A tyrosine in the middle of a loop is the landmark of this site, which also takes in a neighbouring helix and parts of nearby strands. The target is an unannotated protein from a freshwater metagenome, possibly just one domain of it, and the binder is an antibody Fv.

Target: MISQTPAGLVSAPKGSAITLVVSKGSKFVFIPNVYSIETTKATAALKDLGLKVKIRSIGKKSVKYVTNVSPKVGAKVLRGTVVTITVG

Starting Fv: VH: EVQLVESGGGLVQPKGSLKLSCAASGFTIRKYDMNWVRQAPGKGLEWVARILPDFFGGATYYADSVKDRFTISRDDSQSMLYLQMNNLKTEDTAMYYCVRGPGDLFKPGTGYELEYWGQGTLVTVSA VL: DIQMTQSTSSLSASLGDRVTISCRASQDVNKQLNWYQQKPDGTVKVLIYYASNLQSGVPSRFSGSGSGTDYSLTISNLEQEDIATYFCQQTLIPPWTFGGGTKLEIK

Predicted complex (target, then binder):
């Protein structure tokens, strides 16, 4: 477990400890659990990790939630990887 | 070990207010979907409210039956989840469960599973 | 909202039996369906997620199946500790609705 080191080596602000699994200098990130998250918030979270987002929308509702994600939650992928979320 | 301990239930008159608390331990509360689920006596389960992990901005969602009357919140430093209940109605009488849903990174989910449940705290709304 | 129907509200069976509890959704939930056990003391735990995946620590005599709108929980070799009420829940879209429950008793 890495410590929450606030030194300038990794430039995470103090209030962002929730991103400990993602290093700004790392070329890898882990797919976060976006299931049941509303589309705009899921998309924003994925993009903040340096991922690209493809949305596959099904159904007629105006407010949609993630029902599937690929690559799967927890997968280690490169920054810039396209993540497909199915929303419905 | 994950533990969720609810408190603050009791007898209250209609139109009254009550604040429920849930002490969470064994995990970092801001990293999980946190929920209240209720069960009226002799009835089934009803989802009530949800607060998202910090990673998703901590947004809150409510069942239509409680919207604008109930407020879910949490105190990350004290590892507490709250449910402020205002303008209570007799149909709000129920056992209220504090429930941990999926985490933001470490639970491979294929949907919304409610993994850990507290023992509940009873709210009785009676004139 | 998606309505979840458990048509059997109460079920009696003998120790060692195989029992099946049914759940029907008002629309296709694409296996986004969980099963929960509520013991008589009120304790609730998840048994099955995504229609058929067994939660860690749950005995293998529990299994889930189904697709579309029709889902089932099966308990093989029924044991005394399985006395409980069983709920299904759809997890496809909010609100995450539950079935009305099926109370299992040992006769």
């Amino acid at each position: 477990m890495i410590s929450q080191t606030p030194a300038g080596l990794v430039s995470a602000p103090k209030g962002s400890a929730i991103t400990l699994v993602v290093s700004k200098g790392s070329k890898f990130v882990f797919i976060p659990n976006v299931y049941s998250i509303e589309t705009t918030k899921a998309t924003a979270a994925l993009k903040d990790l340096g991922l690209k987002v493809k949305i596959r929308s099904i159904g007629k509702k105006s407010v949609k939630y993630v029902t599937n994600v690929s690559p799967k939650v927890g997968a280690k992928v490169l920054r810039g990887t396209v993540v497909t979320i199915t929303v419905g | 070990e994950v533990q969720l301990v609810e408190s603050g239930g009791g007898l209250v008159q209609p139109k009254g207010s009550l604040k429920l608390s849930c002490a969470a331990s064994g995990f970092t509360i801001r990293k999980y979907d946190m929920n209240w689920v209720r069960q009226a006596p002799g009835k089934g389960l009803e989802w009530v409210a949800r607060i998202l992990p910090d990673f998703f901005g901590g947004a809150t969602y409510y069942a239509d039956s409680v919207k604008d009357r109930f407020t879910i919140s949490r105190d990350d430093s004290q590892s507490m989840l709250y449910l402020q209940m205002n303008n209570l109605k007799t149909e709000d009488t129920a056992m209220y469960y504090c429930v941990r849903g999926p985490g933001d990174l470490f639970k491979p989910g294929t949907g919304y599973e409610l993994e850990y449940w507290g023992q509940g705290t009873l709210v009785t709304v009676s004139a | 909202d998606i309505q979840m129907t458990q048509s059997t509200s109460s079920l009696s069976a003998s120790l060692g039996d195989r029992v099946t509890i049914s759940c029907r959704a008002s629309q296709d939930v694409n296996k986004q369906l969980n099963w929960y056990q509520q013991k008589p003391d009120g304790t609730v735990k998840v048994l099955i997620y995504y229609a058929s995946n067994l939660q860690s620590g749950v005995p293998s005599r529990f299994s889930g199946s189904g697709s579309g709108t029709d889902y089932s929980l099966t308990i093989s070799n029924l044991e005394q500790e399985d006395i409980a009420t069983y709920f299904c829940q759809q997890t496809l879209i909010p609100p995450w609705t539950f079935g009305g429950g099926t109370k299992l008793e040992i006769k």

Every structure and binding verdict here is computed, not measured. H: and L: mark the antibody's heavy and light chains, target residues have no prefix, and numbering is sequential along each chain. Each mutant is compared with the baseline, the best design so far.

### Mutant 1

H:P102N/L:L92F/L:P95Q alters both CDR3 loops. H:P102 grazes N33, L:L92 rests against T67, and L:P95 has no lasting contact. The predicted verdict is an improved binder, which becomes the baseline.

L:F92 keeps T67 and adds a backbone hydrogen bond to S36, while L:Q95 brushes Y65. H:N102 makes no stable contact, but H:L105 now pairs backbones with N33, H:F106 meets I31 and H:T110 meets Y35. Some other contacts with S36 and I37 go. Removing the prolines may let both loops settle differently.

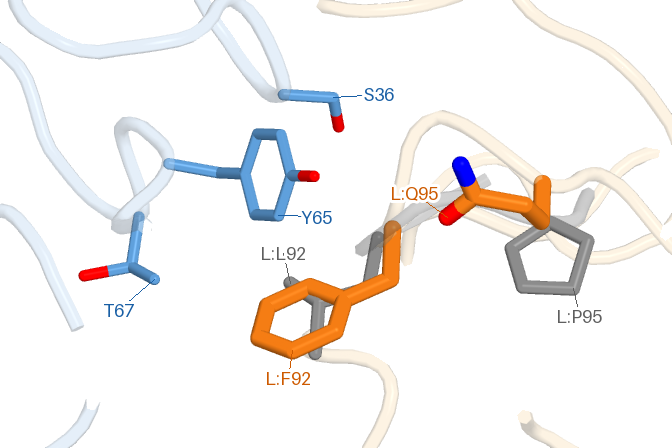
L:L92F/L:P95Q near S36, Y65 and T67, with old side chains gray, new ones orange and target residues blue. Dashes in these pictures mark polar contacts in a single prediction; the discussion ignores those that don't recur across predictions.

### Mutant 2

In H:F56Y/H:F106L/L:N30Q, all three original residues touch the target. H:F56 lies against V34, I37 and A45, H:F106 covers F30, I31 and P32, and L:N30 hydrogen-bonds to the T67 backbone. The predicted effect on binding is strongly negative.

No reliable pose emerges. A hydroxyl could be costly in the nonpolar surroundings of H:F56, though the other changes may share the blame.

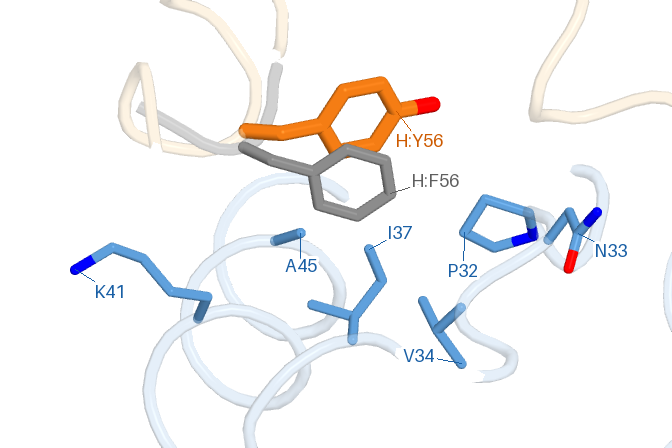
H:F56Y with P32, N33, V34, I37, K41 and A45.

### Mutant 3

H:G57Q/L:Q32H replaces a CDR-H2 glycine with no stable contact and a CDR-L1 glutamine that touches Y35 and hydrogen-bonds to S36. When you put these in, predicted affinity rises sharply, and this becomes the baseline.

H:Q57 skims K41, A44 and D48, and L:H32 stays against Y35. H:R50 bonds to S36, H:Y61 bonds to the E38 backbone and H:L52 regains I37, while light-chain bonds to S36 and T67 disappear. The grip seems to shift toward the heavy chain, with neither change separately creditable.

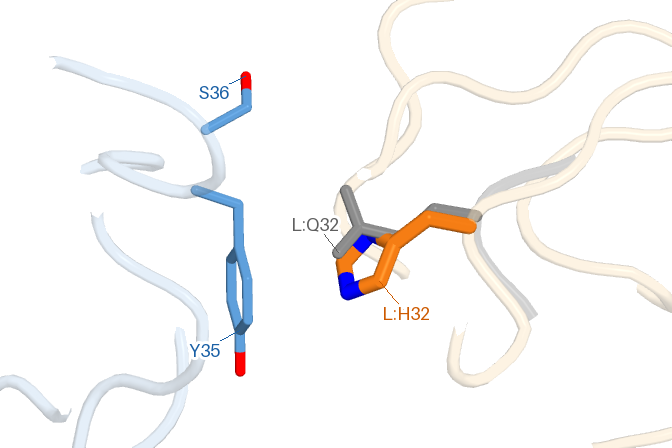
L:Q32H beside Y35 and S36.

### Mutant 4

Next is H:R30L/H:G111L/H:Y112G. H:R30 sits off the interface, H:G111 grazes N33, and H:Y112 lies on N33 and Y35 while bonding to the Y35 backbone. Predicted engagement with the target fades, so the baseline stands.

H:L111 reaches I37, but H:G112 holds nothing and H:T110 loses Y35 and V73. The leucine probably cannot compensate for the missing ring and its hydrogen bond.

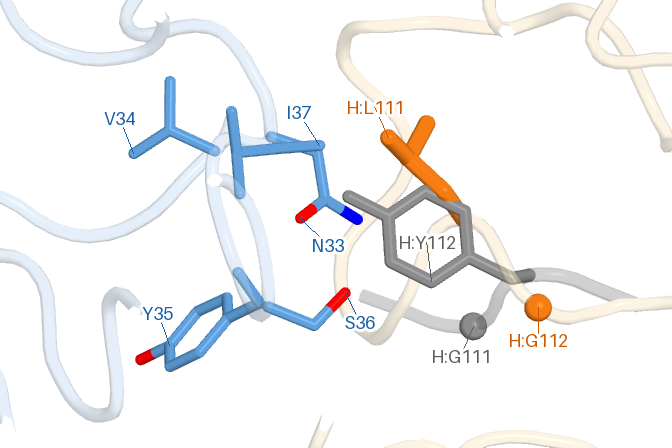
H:G111L/H:Y112G along the target loop from N33 to I37.

### Mutant 5

H:L52N/H:A59V/L:I93M changes residues that rest on I37, K41 and Y65, respectively. Per the model, this probably leaves affinity about where it is, and the changes are dropped.

H:V59 and L:M93 keep their partners, suggesting room for other nonpolar shapes. H:N52 only brushes I37 and the H:R50 bond to S36 goes, perhaps offset by H:Q57 settling against K41.

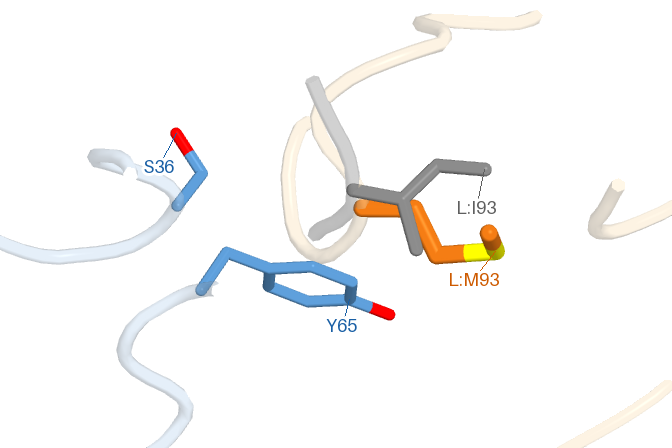
L:I93M beside S36 and Y65.

### Mutant 6

H:Q57G/H:Y112R/L:H32N changes the glutamine skimming the helix and two rings that contact Y35. The computed strength of binding shrinks greatly.

H:R112 bonds to the N33 and Y35 backbones but lacks the tyrosine's packing. L:N32 only grazes Y35, as H:G57 does K41. Hydrogen bonds alone may be a poor substitute for rings around Y35.

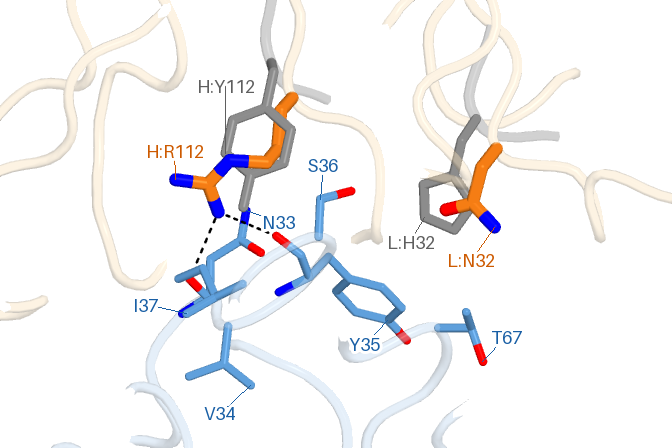
H:Y112R/L:H32N with target residues N33 to I37 and T67.

### Mutant 7

H:F55V/H:T110M replaces a CDR-H2 ring touching P32, A45 and L49, and a CDR-H3 threonine touching Y35 and V73. The predicted verdict is an equivalent binder, so the baseline stays.

H:M110 keeps both partners and H:Y112 gains a bond to the N33 backbone. H:V55 scarcely reaches A45, which suggests the ring's broad contact is dispensable.

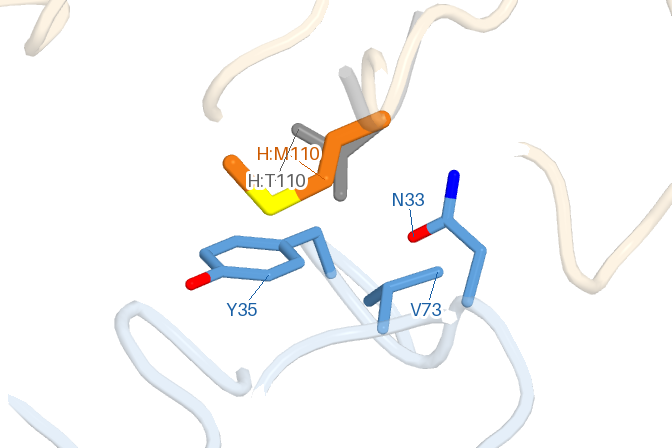
H:T110M among N33, Y35 and V73.

### Mutant 8

H:T110A/L:F92W trims the threonine on Y35 and V73 and enlarges the ring on T67. The modelled effect on binding is neutral, and neither change is kept.

H:A110 retains Y35 but loses V73, and L:W92 still meets T67. The V73 contact appears to be worth little.

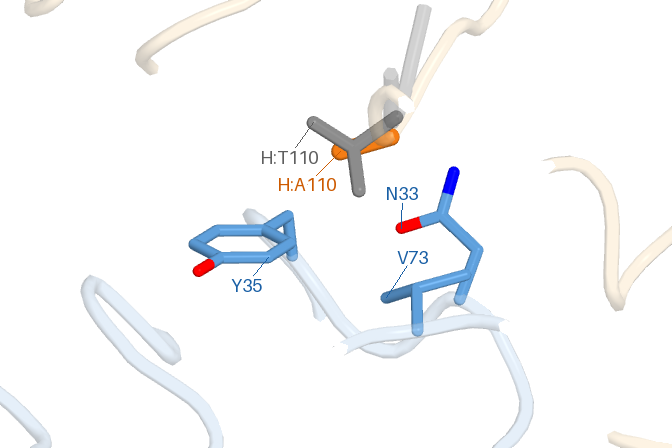
H:T110A with N33, Y35 and V73.

### Mutant 9

In H:R50F/H:F56T/L:F92T, the original arginine bonds to S36, H:F56 covers V34, I37 and A45, and L:F92 touches T67. When you put these changes in, predicted affinity falls steeply.

There is no trustworthy pose to read contacts from. Threonine presumably covers too little of the surface either ring occupies, but the three changes cannot be separated.

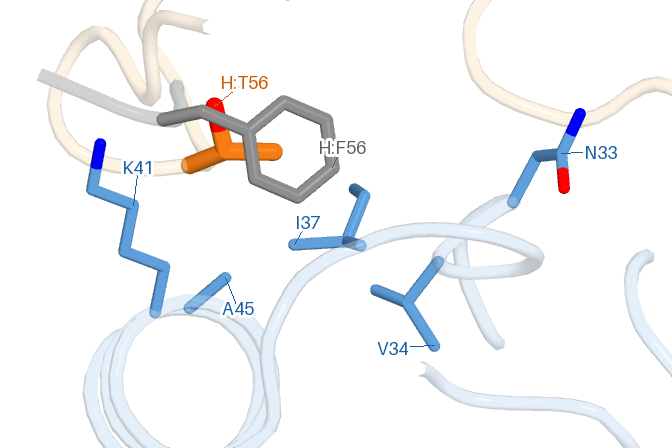
H:F56T with N33, V34, I37, K41 and A45.

### Mutant 10

L:N30H/L:T91S/L:I93L alters slight contacts with T67 and S36 and a firmer one with Y65, respectively. In the model, engagement likely fades by a wide margin.

L:H30 leaves T67 and L:L93 only brushes S36 and Y65, although L:S91 gains a backbone bond to S36 and L:P94 also meets that serine. Looser packing at Y65 may contribute, but the contacts do not explain so large a drop.

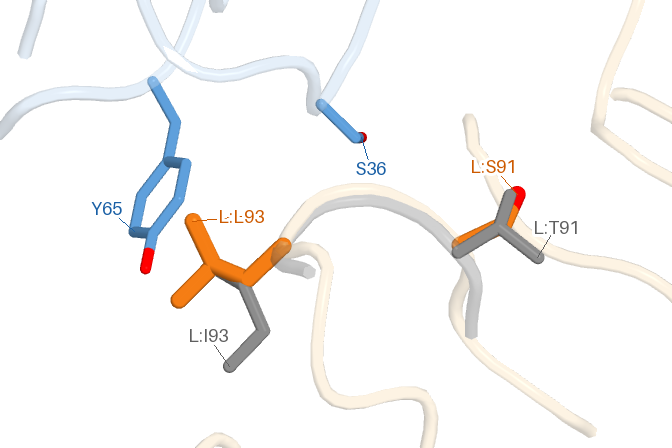
L:T91S/L:I93L near S36 and Y65.

### Mutant 11

H:F55Y/H:F56Y/H:Y112L adds hydroxyls to both rings beside A45 and swaps the tyrosine on N33 and Y35 for leucine. Per the model, this probably lowers affinity severely.

The complex cannot be placed with confidence. H:F56Y is shared with mutant 2, consistent with a patch that dislikes polar groups, though losing H:Y112 could matter as much.

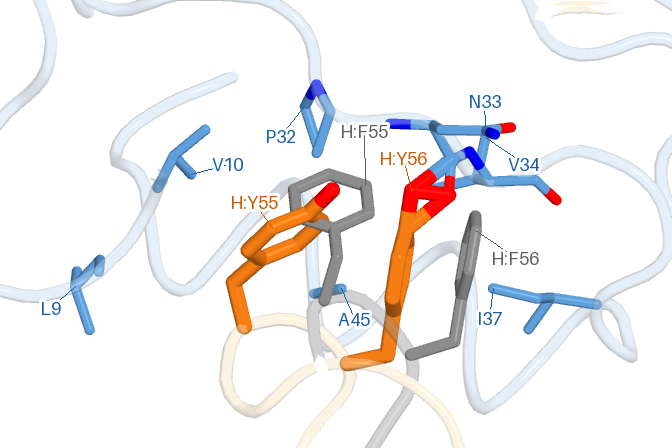
H:F55Y/H:F56Y with target residues including P32, V34, I37 and A45.

### Mutant 12

H:K107P/H:Y112F/L:T91N changes a lysine grazing V73, the tyrosine bonded to the Y35 backbone, and a threonine grazing S36. The predicted strength of binding shrinks drastically.

No dependable pose results. Phenylalanine lacks the hydroxyl for that bond, and proline may distort CDR-H3, but neither explanation is tested alone.

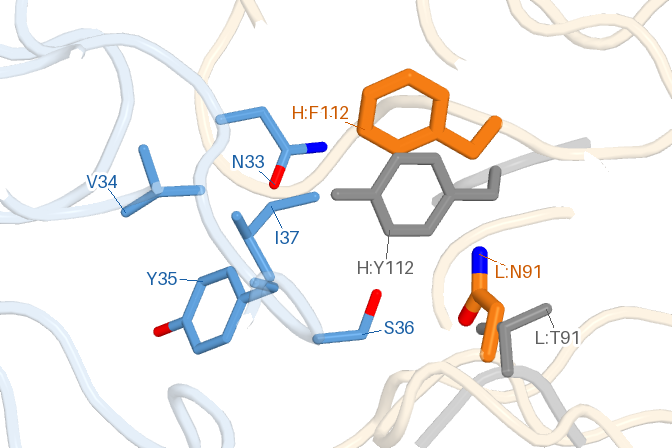
H:Y112F/L:T91N beside target residues N33 to I37.

### Mutant 13

H:A59L/H:G111Q enlarges an alanine against K41 and a glycine just reaching N33. The computed verdict is an equivalent binder, leaving the baseline unchanged.

H:L59 adds I37 and H:Q111 still only grazes N33. CDR-L3 gains backbone bonds to S36 as H:R50 loses its own bond there, so gains and losses may cancel.

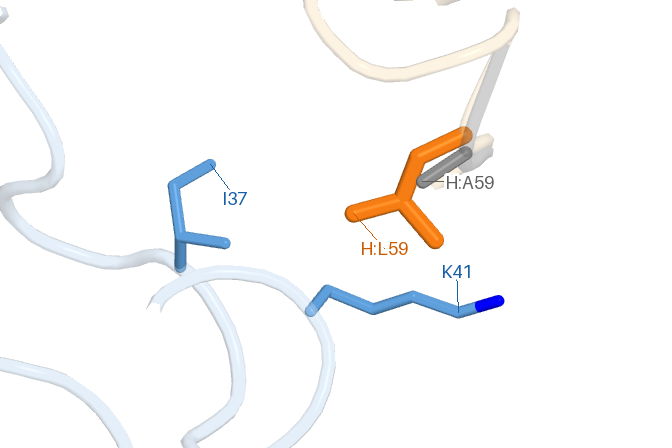
H:A59L beside I37 and K41.

### Mutant 14

In H:L52S/H:F55I/L:S52N, the original leucine rests on I37, the phenylalanine spans P32, A45 and L49, and the CDR-L2 serine has no lasting contact. The predicted effect on binding is positive, and this becomes the baseline.

H:S52 only brushes I37, H:I55 keeps just A45, and L:N52 stays clear. Meanwhile H:Y61 settles on I37, H:Q57 leans on K41, and H:R50 switches to the S36 backbone, though H:T110 loses its packing. Smaller CDR-H2 side chains may let their neighbours seat better.

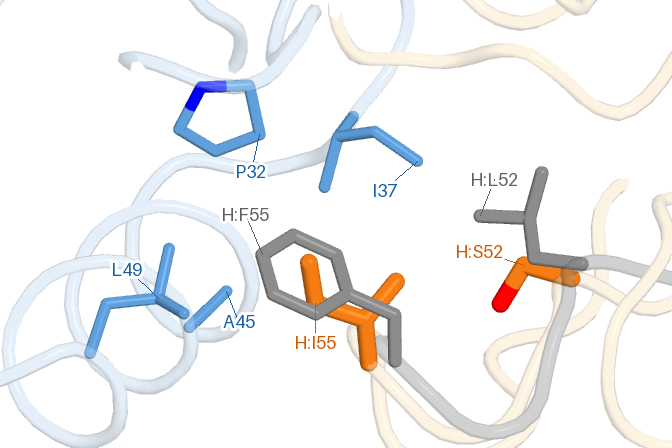
H:L52S/H:F55I with P32, I37, A45 and L49.

### Mutant 15

Next is H:I55S/H:P108K/L:F92V. H:I55 touches A45, H:P108 grazes V73, and L:F92 now contacts Y35 and T67 while its backbone bonds to S36. When you put these in, expected affinity falls a long way.

The model finds no convincing pose. Serine gives up nonpolar surface, and a beta-branched valine might disturb the CDR-L3 backbone, as threonine might in mutant 9.

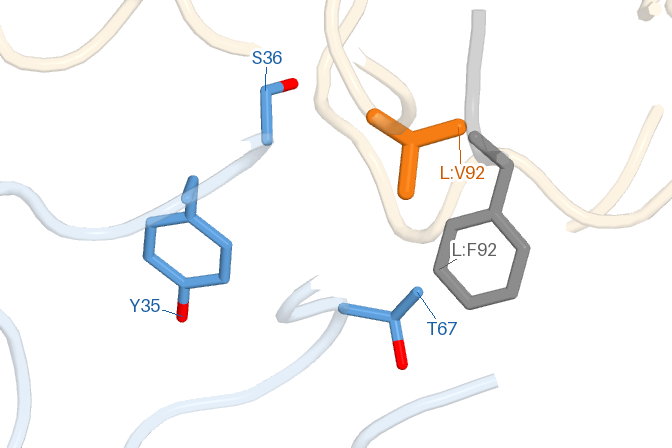
L:F92V near Y35, S36 and T67.

### Mutant 16

H:R50S/H:F106Y/H:G109T changes the arginine bonded to the S36 backbone, the ring over F30, I31 and P32, and a glycine grazing N33. Predicted engagement fades sharply.

H:Y106 keeps only F30, neither H:S50 nor H:T109 holds a contact, and H:Y61 loses I37. Weakening both the loop and strand contacts is a plausible cause.

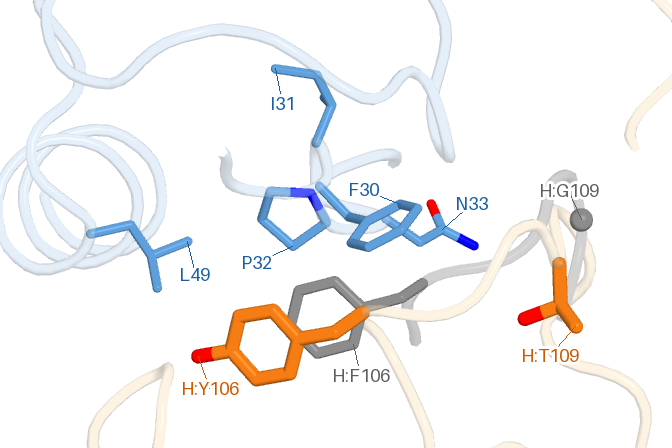
H:F106Y/H:G109T with F30, I31, P32, N33 and L49.

### Mutant 17

In H:Y112W/L:L33F/L:F92L, the original tyrosine lies along N33, Y35 and S36, L:L33 is off the interface, and L:F92 meets Y35, S36 and T67. Per the model, affinity probably changes little, so the baseline stays.

H:W112 bonds to N33 and the Y35 backbone and reaches I37, while L:L92 loses T67 but keeps its backbone bonds to S36. H:I55 and H:Q57 lose their packing against the helix. Tryptophan probably substitutes because it, too, combines a ring with a hydrogen-bond donor.

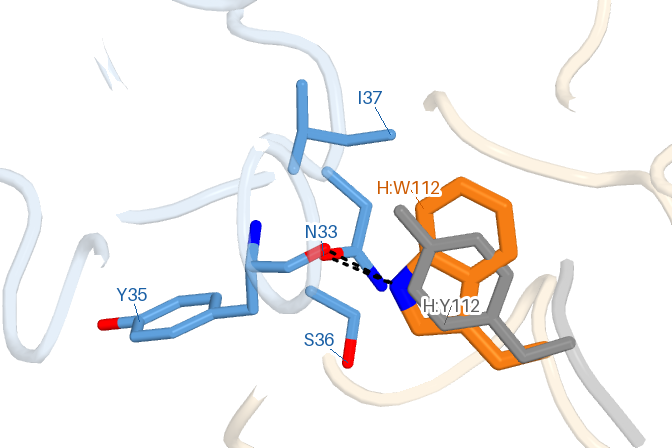
H:Y112W with N33, Y35, S36 and I37.

### Mutant 18

H:L114F/L:L33F enlarges leucines in CDR-H3 and CDR-L1, neither in lasting contact with the target. The predicted strength of binding persists, and the baseline is retained.

Neither phenylalanine engages the target, which may explain the indifference, although H:Y61 loses I37 and L:I93 loses a backbone bond to S36.

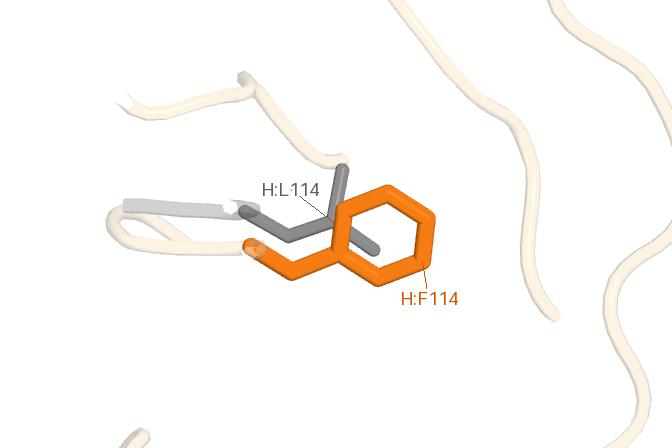
H:L114F, with no target residue close enough to draw.

### The best design and what the target wants

Mutant 14 is the best overall, carrying the changes from mutants 1 and 3 along with its own. It is predicted to bind far better than the start, with a confidently modelled interface.

Final Fv: VH: EVQLVESGGGLVQPKGSLKLSCAASGFTIRKYDMNWVRQAPGKGLEWVARISPDIFQGATYYADSVKDRFTISRDDSQSMLYLQMNNLKTEDTAMYYCVRGNGDLFKPGTGYELEYWGQGTLVTVSA VL: DIQMTQSTSSLSASLGDRVTISCRASQDVNKHLNWYQQKPDGTVKVLIYYANNLQSGVPSRFSGSGSGTDYSLTISNLEQEDIATYFCQQTFIPQWTFGGGTKLEIK

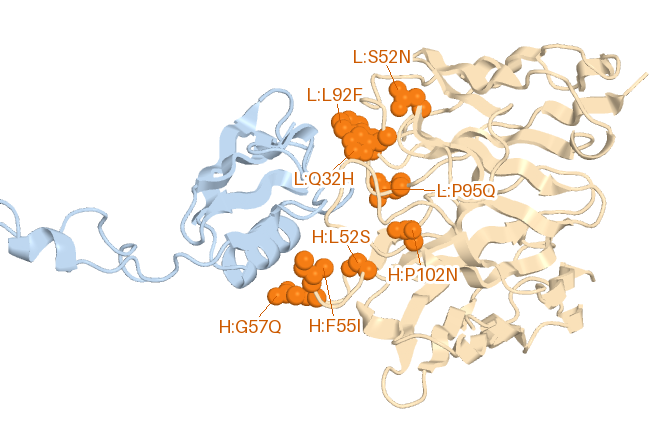
The whole final complex, with the target pale blue, the binder pale orange and side chains that differ from the start as orange spheres.

Every mutant combines changes, so preferences at single positions are inferences. The predictions favor a binder that follows the N33 to E38 loop with hydrogen bonds: CDR-H3 backbone to N33, CDR-L3 backbone and H:R50 to S36, and H:Y61 to E38. Around Y35 they favor rings, with histidine at L:32 and a donor-bearing aromatic, tyrosine or tryptophan, at H:112. L:92 accepts phenylalanine, tryptophan or leucine.

On the nonpolar patches, they favor phenylalanine at H:56 against V34, I37 and A45, and at H:106 against F30, I31 and P32. A modest aliphatic side chain suffices at H:55, and glutamine at H:57 can hydrogen-bond to K41. H:59 and H:110 tolerate a range of sizes.

The changes to avoid are those that recur in large predicted losses: hydroxyl-bearing residues at H:55 or H:56, beta-branched residues at L:92, loss of either ring or donor at H:112, and replacement of H:R50, H:F106, L:N30 or L:T91.